Client: The target is SsrA-binding protein, from Bacteria candidate phyla.

Target sequence: MKIVAQNKKALFDYEILKKFKAGILLTGAEVKSIRQSKVNLKGSYVTPDKNAMWIENMHVSPYQPNNQKDYNPTRKRKLLLKQKEIEELTKAFHDKGQTIIGLAIEIEGKFIKLEIAIGRGKKKYDKRETIKKRDLDREMRKKI

Starting antibody Fv: VH: DVQLQESGPSLVKPSQTLSLTCSVTGDFNTKNSWSWIRKFPGNRLEYMGYVNFLGNTRYNPSLKSRISITRDTSKNQYYLDLNSVTTEDTATYYCANRSLDYWGQGTLVTVSA VL: DIVLTQSPATLSVTPGNSVSLSCRASQSIFDQLHWYQQKSHESPRLLIKAAKILESGIPSRFSGSGSGTDFTLSINSVETEDFGMYFCQQDFDSPYTFGGGTKLEIK

Structure prediction before any mutation:
Amino acid sequence: MKIVAQNKKALFDYEILKKFKAGILLTGAEVKSIRQSKVNLKGSYVTPDKNAMWIENMHVSPYQPNNQKDYNPTRKRKLLLKQKEIEELTKAFHDKGQTIIGLAIEIEGKFIKLEIAIGRGKKKYDKRETIKKRDLDREMRKKI
Amino acid sequence: DVQLQESGPSLVKPSQTLSLTCSVTGDFNTKNSWSWIRKFPGNRLEYMGYVNFLGNTRYNPSLKSRISITRDTSKNQYYLDLNSVTTEDTATYYCANRSLDYWGQGTLVTVSA
Amino acid sequence: DIVLTQSPATLSVTPGNSVSLSCRASQSIFDQLHWYQQKSHESPRLLIKAAKILESGIPSRFSGSGSGTDFTLSINSVETEDFGMYFCQQDFDSPYTFGGGTKLEIK
């Protein structure tokens, strides 16, 4: 098993609740690009549509640009998942505070697999309010 | 607890752009998605679209050429622009989260000459 | 687009009686059907999510059933505060859609 892409920023930004492994419906040119690690998961996300899950904003560089002139490197791509997994992910997508993100792309032999996860964004507001409260408390003590 | 509030003009002339703001407070999860929904006279609800935390959008195809949903995450504000309005766009407009379990109070927008 | 058909359009009931509201989807949406209440001059309120799951803070006299294409919201012993509009909504497939609503009114 070889990891060819990781979404390291996602692990910083999200609490990971559950992970899934999915296939990806790819063209032959995209398979070749991914095997050369010419793929980027940063900013990718997964959405339900048409009783399927789709990875969006996953960048796969063109393998032979002259032969792929109408190619969209960030085209949405269908994920290959069991029906029960699609149902679980669809419910999670609609649950408050949850997002489905792409974590890693792995190669095992002939197969390219995408690790995706249900994640919850880490709270930004609490950090700012904690700092503001601590600073206010320090100022109040100085006045005494 | 998340609170949402719509703001904007209550009267818009035909052919103009309807522009609304959704202000979100109490949201500790900065990776949320936010939706716009409208309710027509006669109690018909229409889901208009959403914007995710990355700024990517999904729109109802019936509005695709007229709708724009944008954001300013530093202000925790989310915007609806609906172009080329007609009297048929008269509705109460709501913002909500994507799961539709937190709703704003709604704002009535009347489109008339 | 997935069409949700609610029936009846208006339901008149004496407080204390029980009622059932119907929502039918134009194709299977599994259990991705949600129920909302909207009283006059208020925002919609989520009652039941995923066909059967009672939302926190919603009275237990509300319940949901069904899957696939046929869904029911039941209100056991209707109270005066329950009068208003009821909508079903699906988020199985885009665009998300709402039913036309059922008005629950005092008889």

Consultant: All the structures and binding outcomes here come from computation, and none is a measurement.

Client: What does H:Phe28 to Ile do, numbering each chain sequentially and keeping the H: and L: prefixes for the antibody?

Consultant: This CDR-H1 phenylalanine has no consistent contact with the target. The design comes out behind the start in the prediction, with no reliable bound arrangement. Lost contacts do not explain that, though the ring may support the loop's shape.

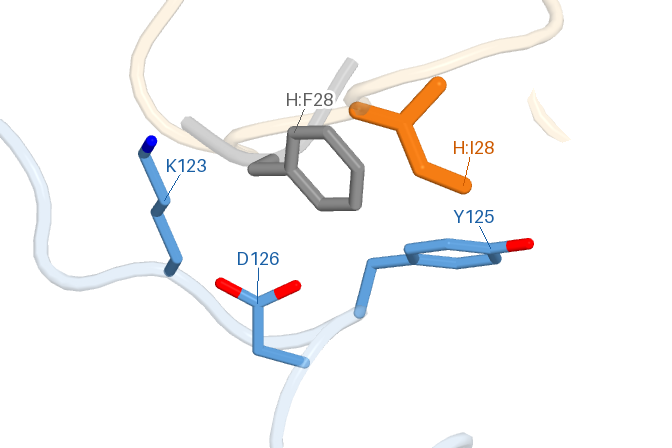
H:Phe28 to Ile, overlaid on the earlier pose near target Lys123, Tyr125 and Asp126, with the old side chain gray, the new one orange and target residues blue. In every panel, a dashed line is a polar contact in that particular model; the text follows the consensus of the predictions, so the two can differ.

Client: And L:Tyr96 to Lys?

Consultant: The tyrosine, in CDR-L3, rests against target His94. Lysine is predicted to bind far more weakly, and the model cannot place the antibody with confidence. Probably a flexible, charged chain is a poor substitute for a flat ring against the histidine.

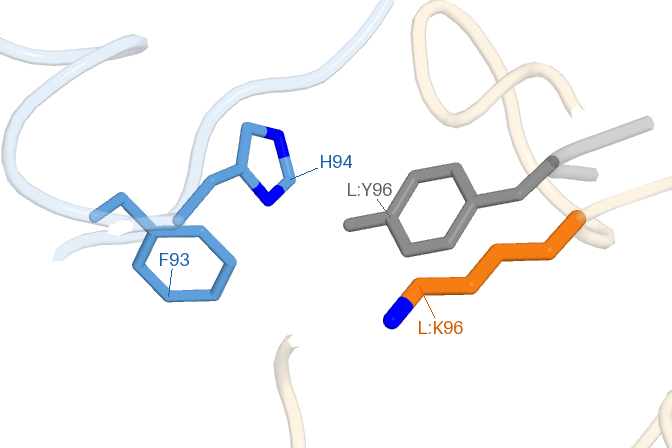
L:Tyr96 to Lys, with target Phe93 and His94.

Client: What about L:Asp91 to Gln, in the same loop?

Consultant: The aspartate lies against target His94 and hydrogen-bonds to it through both side chain and backbone. Predicted binding is about unchanged, so the start remains the current lead. Glutamine keeps the packing and the backbone bond but loses the side-chain bond, while L:Glu55 gains a salt bridge to target Lys96. That side-chain bond seems dispensable, or its loss is offset.

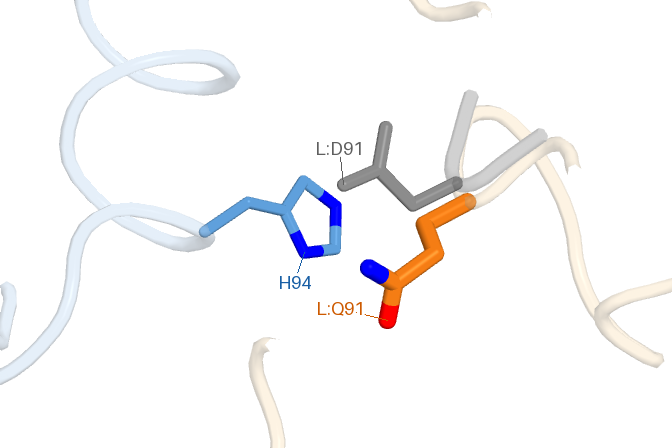
L:Asp91 to Gln, with target His94.

Client: How does H:Asn32 to Asp fare?

Consultant: This CDR-H1 asparagine only grazes target Gly97. The design comes out ahead in the prediction and becomes the current lead. Aspartate makes no lasting contact itself, while framework residue L:Lys49 trades a salt bridge with target Asp95 for a hydrogen bond to the His94 backbone. The contacts give no clear cause, but negative charge may suit this lysine-rich surface.

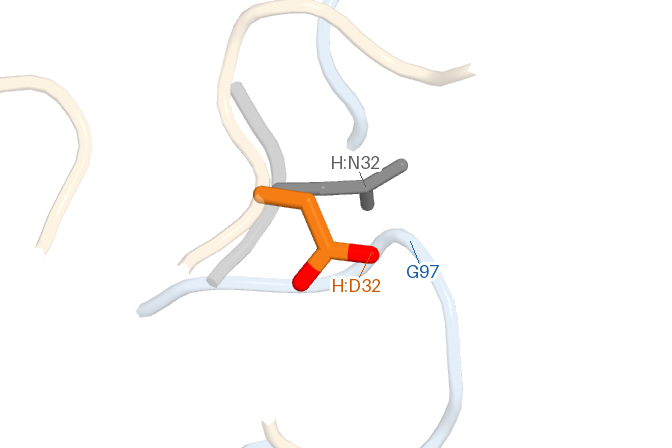
H:Asn32 to Asp, with target Gly97.

Client: With H:Asp32 carried forward, what about H:Leu54 to Lys?

Consultant: The leucine, in CDR-H2, sits against target Gly43 and Tyr45. This design falls far behind the current lead in the prediction, and no dependable pose emerges. Leucine likely provides a compact, nonpolar cover for that patch, whereas lysine brings a charge that is costly to shield from water.

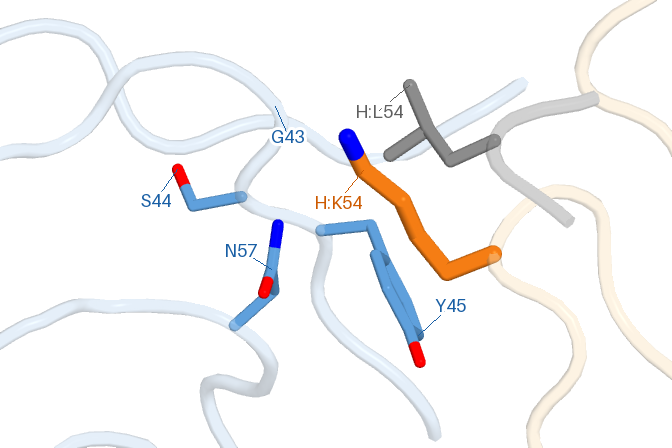
H:Leu54 to Lys, with target Gly43, Ser44, Tyr45 and Asn57.

Client: And nearby, H:Asn56 to His?

Consultant: In the current lead, this asparagine leans on target Tyr45. The prediction puts the two designs about level, so the edit is not kept. Histidine hydrogen-bonds to Tyr45 and lies against both it and target Asn57. Extra contact from this position apparently adds little.

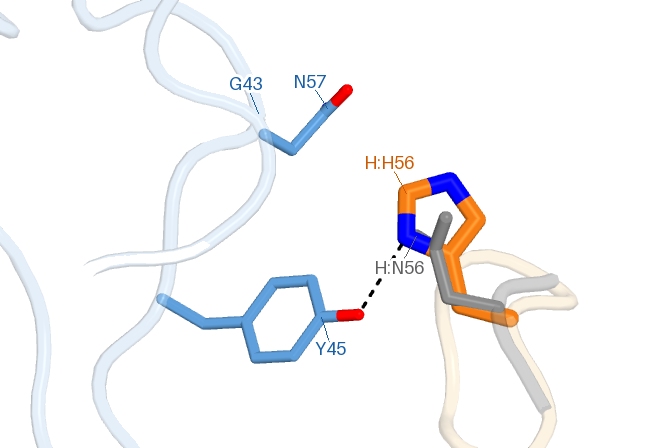
H:Asn56 to His, with target Gly43, Tyr45 and Asn57.

Client: What happens with L:Phe92 to His?

Consultant: This CDR-L3 ring presses against target Asn51. Much weaker binding is predicted, and the antibody's placement becomes uncertain. Histidine is aromatic too, but smaller and more polar, so the site may depend on phenylalanine's broad, hydrophobic face.

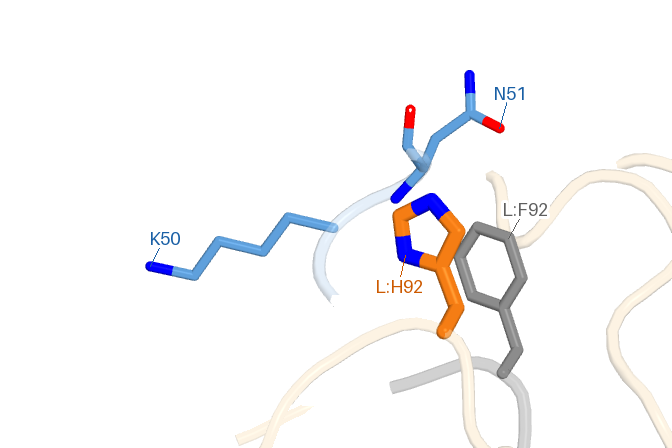
L:Phe92 to His, with target Lys50 and Asn51.

Client: How about H:Asp27 to Trp?

Consultant: The aspartate, in CDR-H1, lies alongside target Lys123 and forms a salt bridge with it. The design comes out roughly even in the prediction, and the current lead stays. Tryptophan spreads over target Lys123, Lys124 and Tyr125, and new hydrogen bonds reach Asp126 and Arg128 from elsewhere in the heavy chain. However, the salt bridge goes, as does the contact between H:Phe53 and target Tyr14. The gains and losses plausibly cancel.

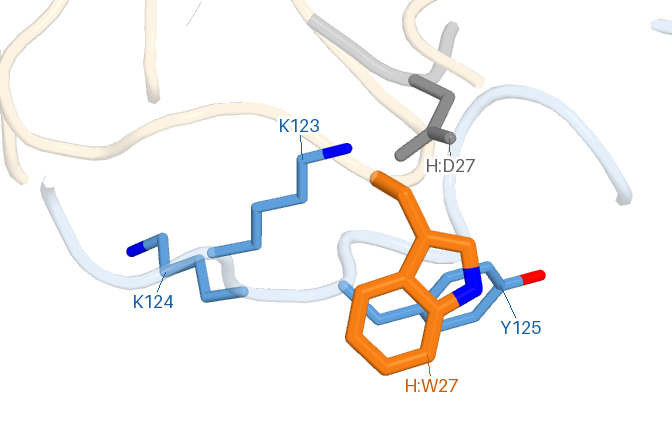
H:Asp27 to Trp, with target Lys123, Lys124 and Tyr125.

Client: And H:Asn29 to Ser?

Consultant: This CDR-H1 asparagine hydrogen-bonds to the backbone of target Gly97 and touches Gly121. With serine, the antibody is predicted to bind more tightly, making this the current lead. Serine keeps the Gly121 contact and bonds to the backbone of target Lys122 instead. Its shorter side chain may fit this stretch more closely, enough to outweigh a lost salt bridge between H:Asp101 and target Lys96.

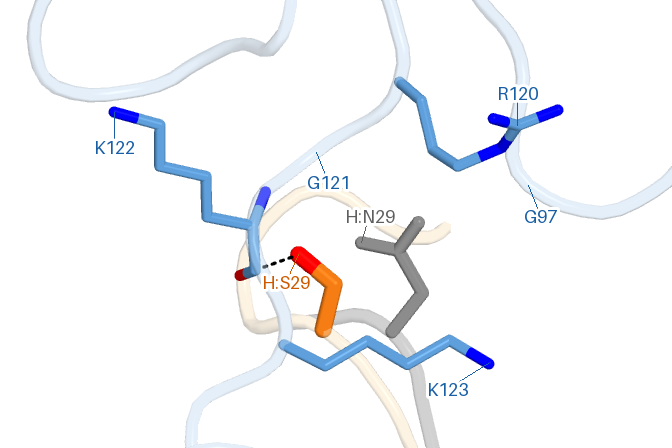
H:Asn29 to Ser, with target Gly97, Gly121, Lys122 and Lys123.

Client: With both H:Ser29 and H:Asp32 in place, what does H:Leu54 to Lys do?

Consultant: The leucine still covers target Gly43 and Tyr45. The design comes out behind in the prediction, though by less than this edit did before. Lysine reaches Tyr45 but loses Gly43, and H:Asn56 no longer rests against Tyr45. Both results suggest that this patch prefers a nonpolar side chain to a positive one.

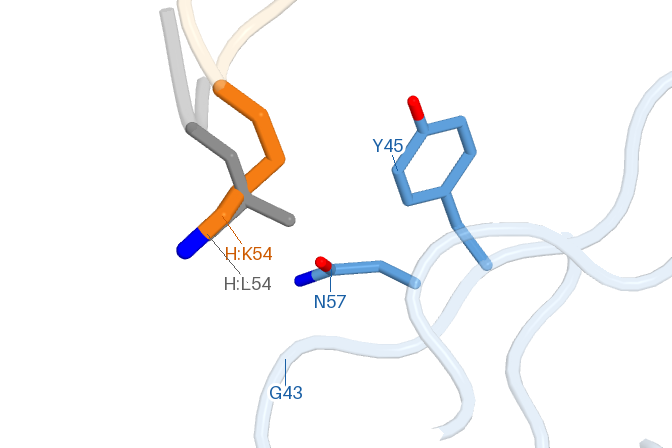
H:Leu54 to Lys, with target Gly43, Tyr45 and Asn57.

Client: What about H:Ser99 to Ile?

Consultant: This CDR-H3 serine just brushes target His94, Asp95 and Lys96. Isoleucine is predicted to bind more weakly, so serine stays. The larger side chain does settle against His94 and Lys96, and salt bridges to Asp95 and Lys96 form elsewhere. Yet H:Ser29 and H:Asn56 lose their hydrogen bonds, and L:Phe30 leaves target Glu87. Bulk at the center may shift the antibody enough to loosen the edges.

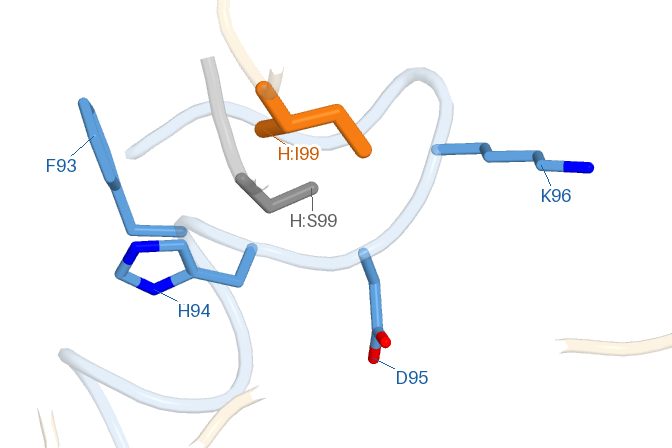
H:Ser99 to Ile, with target Phe93, His94, Asp95 and Lys96.

Client: And H:Asp32 to Glu?

Consultant: In the current lead, the aspartate makes only glancing contact with target Gly97. The prediction shows no real difference, and aspartate is retained. Glutamate also just skims Gly97. The similar result fits the idea that charge matters more here than length.

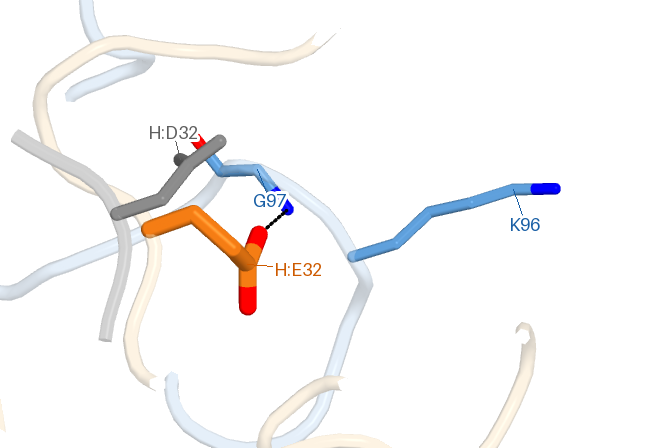
H:Asp32 to Glu, with target Lys96 and Gly97.

Client: How does H:Arg98 to Asp turn out?

Consultant: This CDR-H3 arginine lies against target Phe93 and hydrogen-bonds to the backbones of Phe93 and Gln98. The design comes out far behind in the prediction, without a trustworthy pose. Aspartate is short and cannot donate hydrogen bonds to backbone carbonyls, so it probably removes an anchor. A lysine-rich target does not welcome negative charge everywhere.

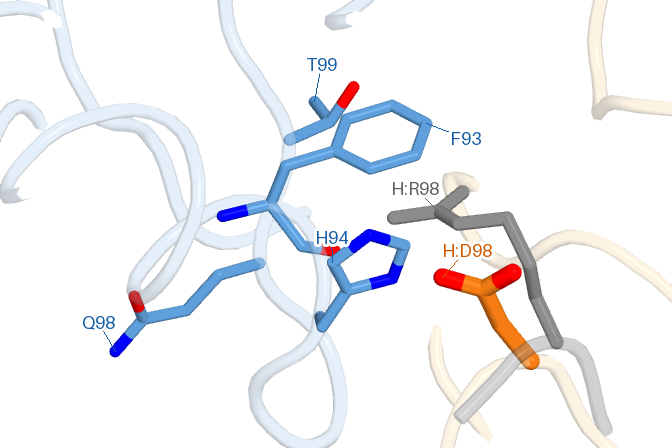
H:Arg98 to Asp, overlaid on the earlier pose, with target Phe93, His94, Gln98 and Thr99.

Client: What about H:Asn56 to Gly?

Consultant: In the current lead, the asparagine both touches target Tyr45 and hydrogen-bonds to it. Tighter binding is predicted, and this design takes over as the current lead. Glycine hardly meets Tyr45, while H:Arg58 gains a hydrogen bond to the backbone of target Pro48. Since histidine's added contacts brought no benefit, glycine's backbone freedom may be what helps CDR-H2 settle. The Pro48 bond alone is an unlikely cause, because it also appears with H:Glu32.

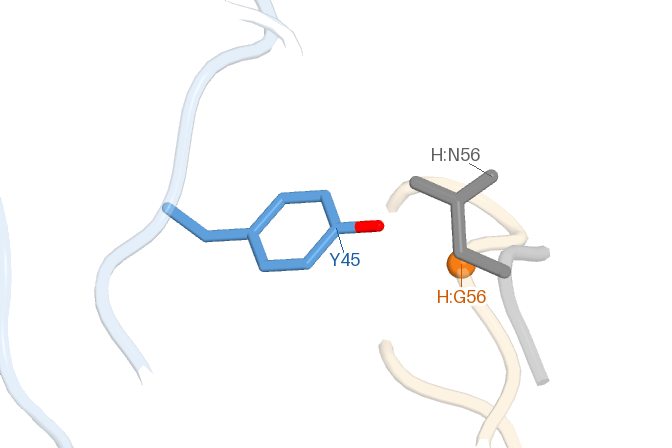
H:Asn56 to Gly, with target Tyr45.

Client: Which design is best overall?

Consultant: The one combining H:Asn32 to Asp, H:Asn29 to Ser and H:Asn56 to Gly. It comes out far ahead of the start in the prediction, with a confidently modelled interface.

Final sequence: VH: DVQLQESGPSLVKPSQTLSLTCSVTGDFSTKDSWSWIRKFPGNRLEYMGYVNFLGGTRYNPSLKSRISITRDTSKNQYYLDLNSVTTEDTATYYCANRSLDYWGQGTLVTVSA VL: DIVLTQSPATLSVTPGNSVSLSCRASQSIFDQLHWYQQKSHESPRLLIKAAKILESGIPSRFSGSGSGTDFTLSINSVETEDFGMYFCQQDFDSPYTFGGGTKLEIK

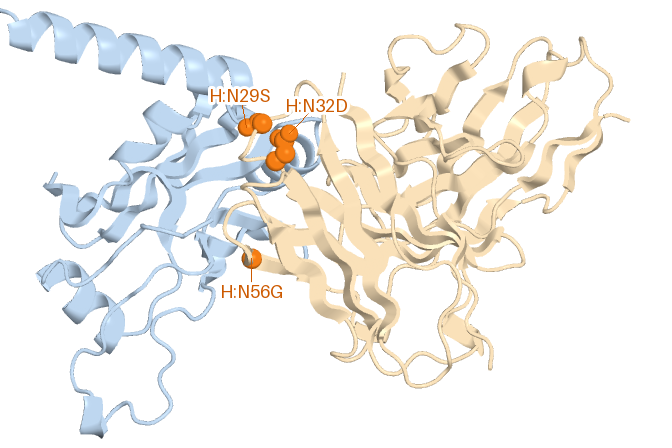
The whole final complex, with the target pale blue, the antibody pale orange and the side chains that differ from the start as orange spheres.

Client: So what does this target want from a binder?

Consultant: The predictions favor a firm hold around target Phe93 and His94, with arginine at H:98 bonding to the backbone, an aromatic ring at L:96 and a small residue at H:99. On the flanks, they favor phenylalanine at L:92 against target Asn51 and nonpolar leucine at H:54 over Gly43. They also prefer serine at H:29 beside target Gly121 and Lys122, an acidic residue at H:32, glycine at H:56 and the original phenylalanine at H:28.

Modelled salt bridges join H:Lys31 to target Asp13, H:Arg58 to Glu56 and L:Asp31 to Lys91, though no edit tests them. H:27 and L:91 tolerate the substitutions tried.

The predictions argue against putting charged or more polar side chains at the hydrophobic contacts, reversing the charge at H:98 or crowding H:99. They give little reason to add bulk merely to touch more of the target.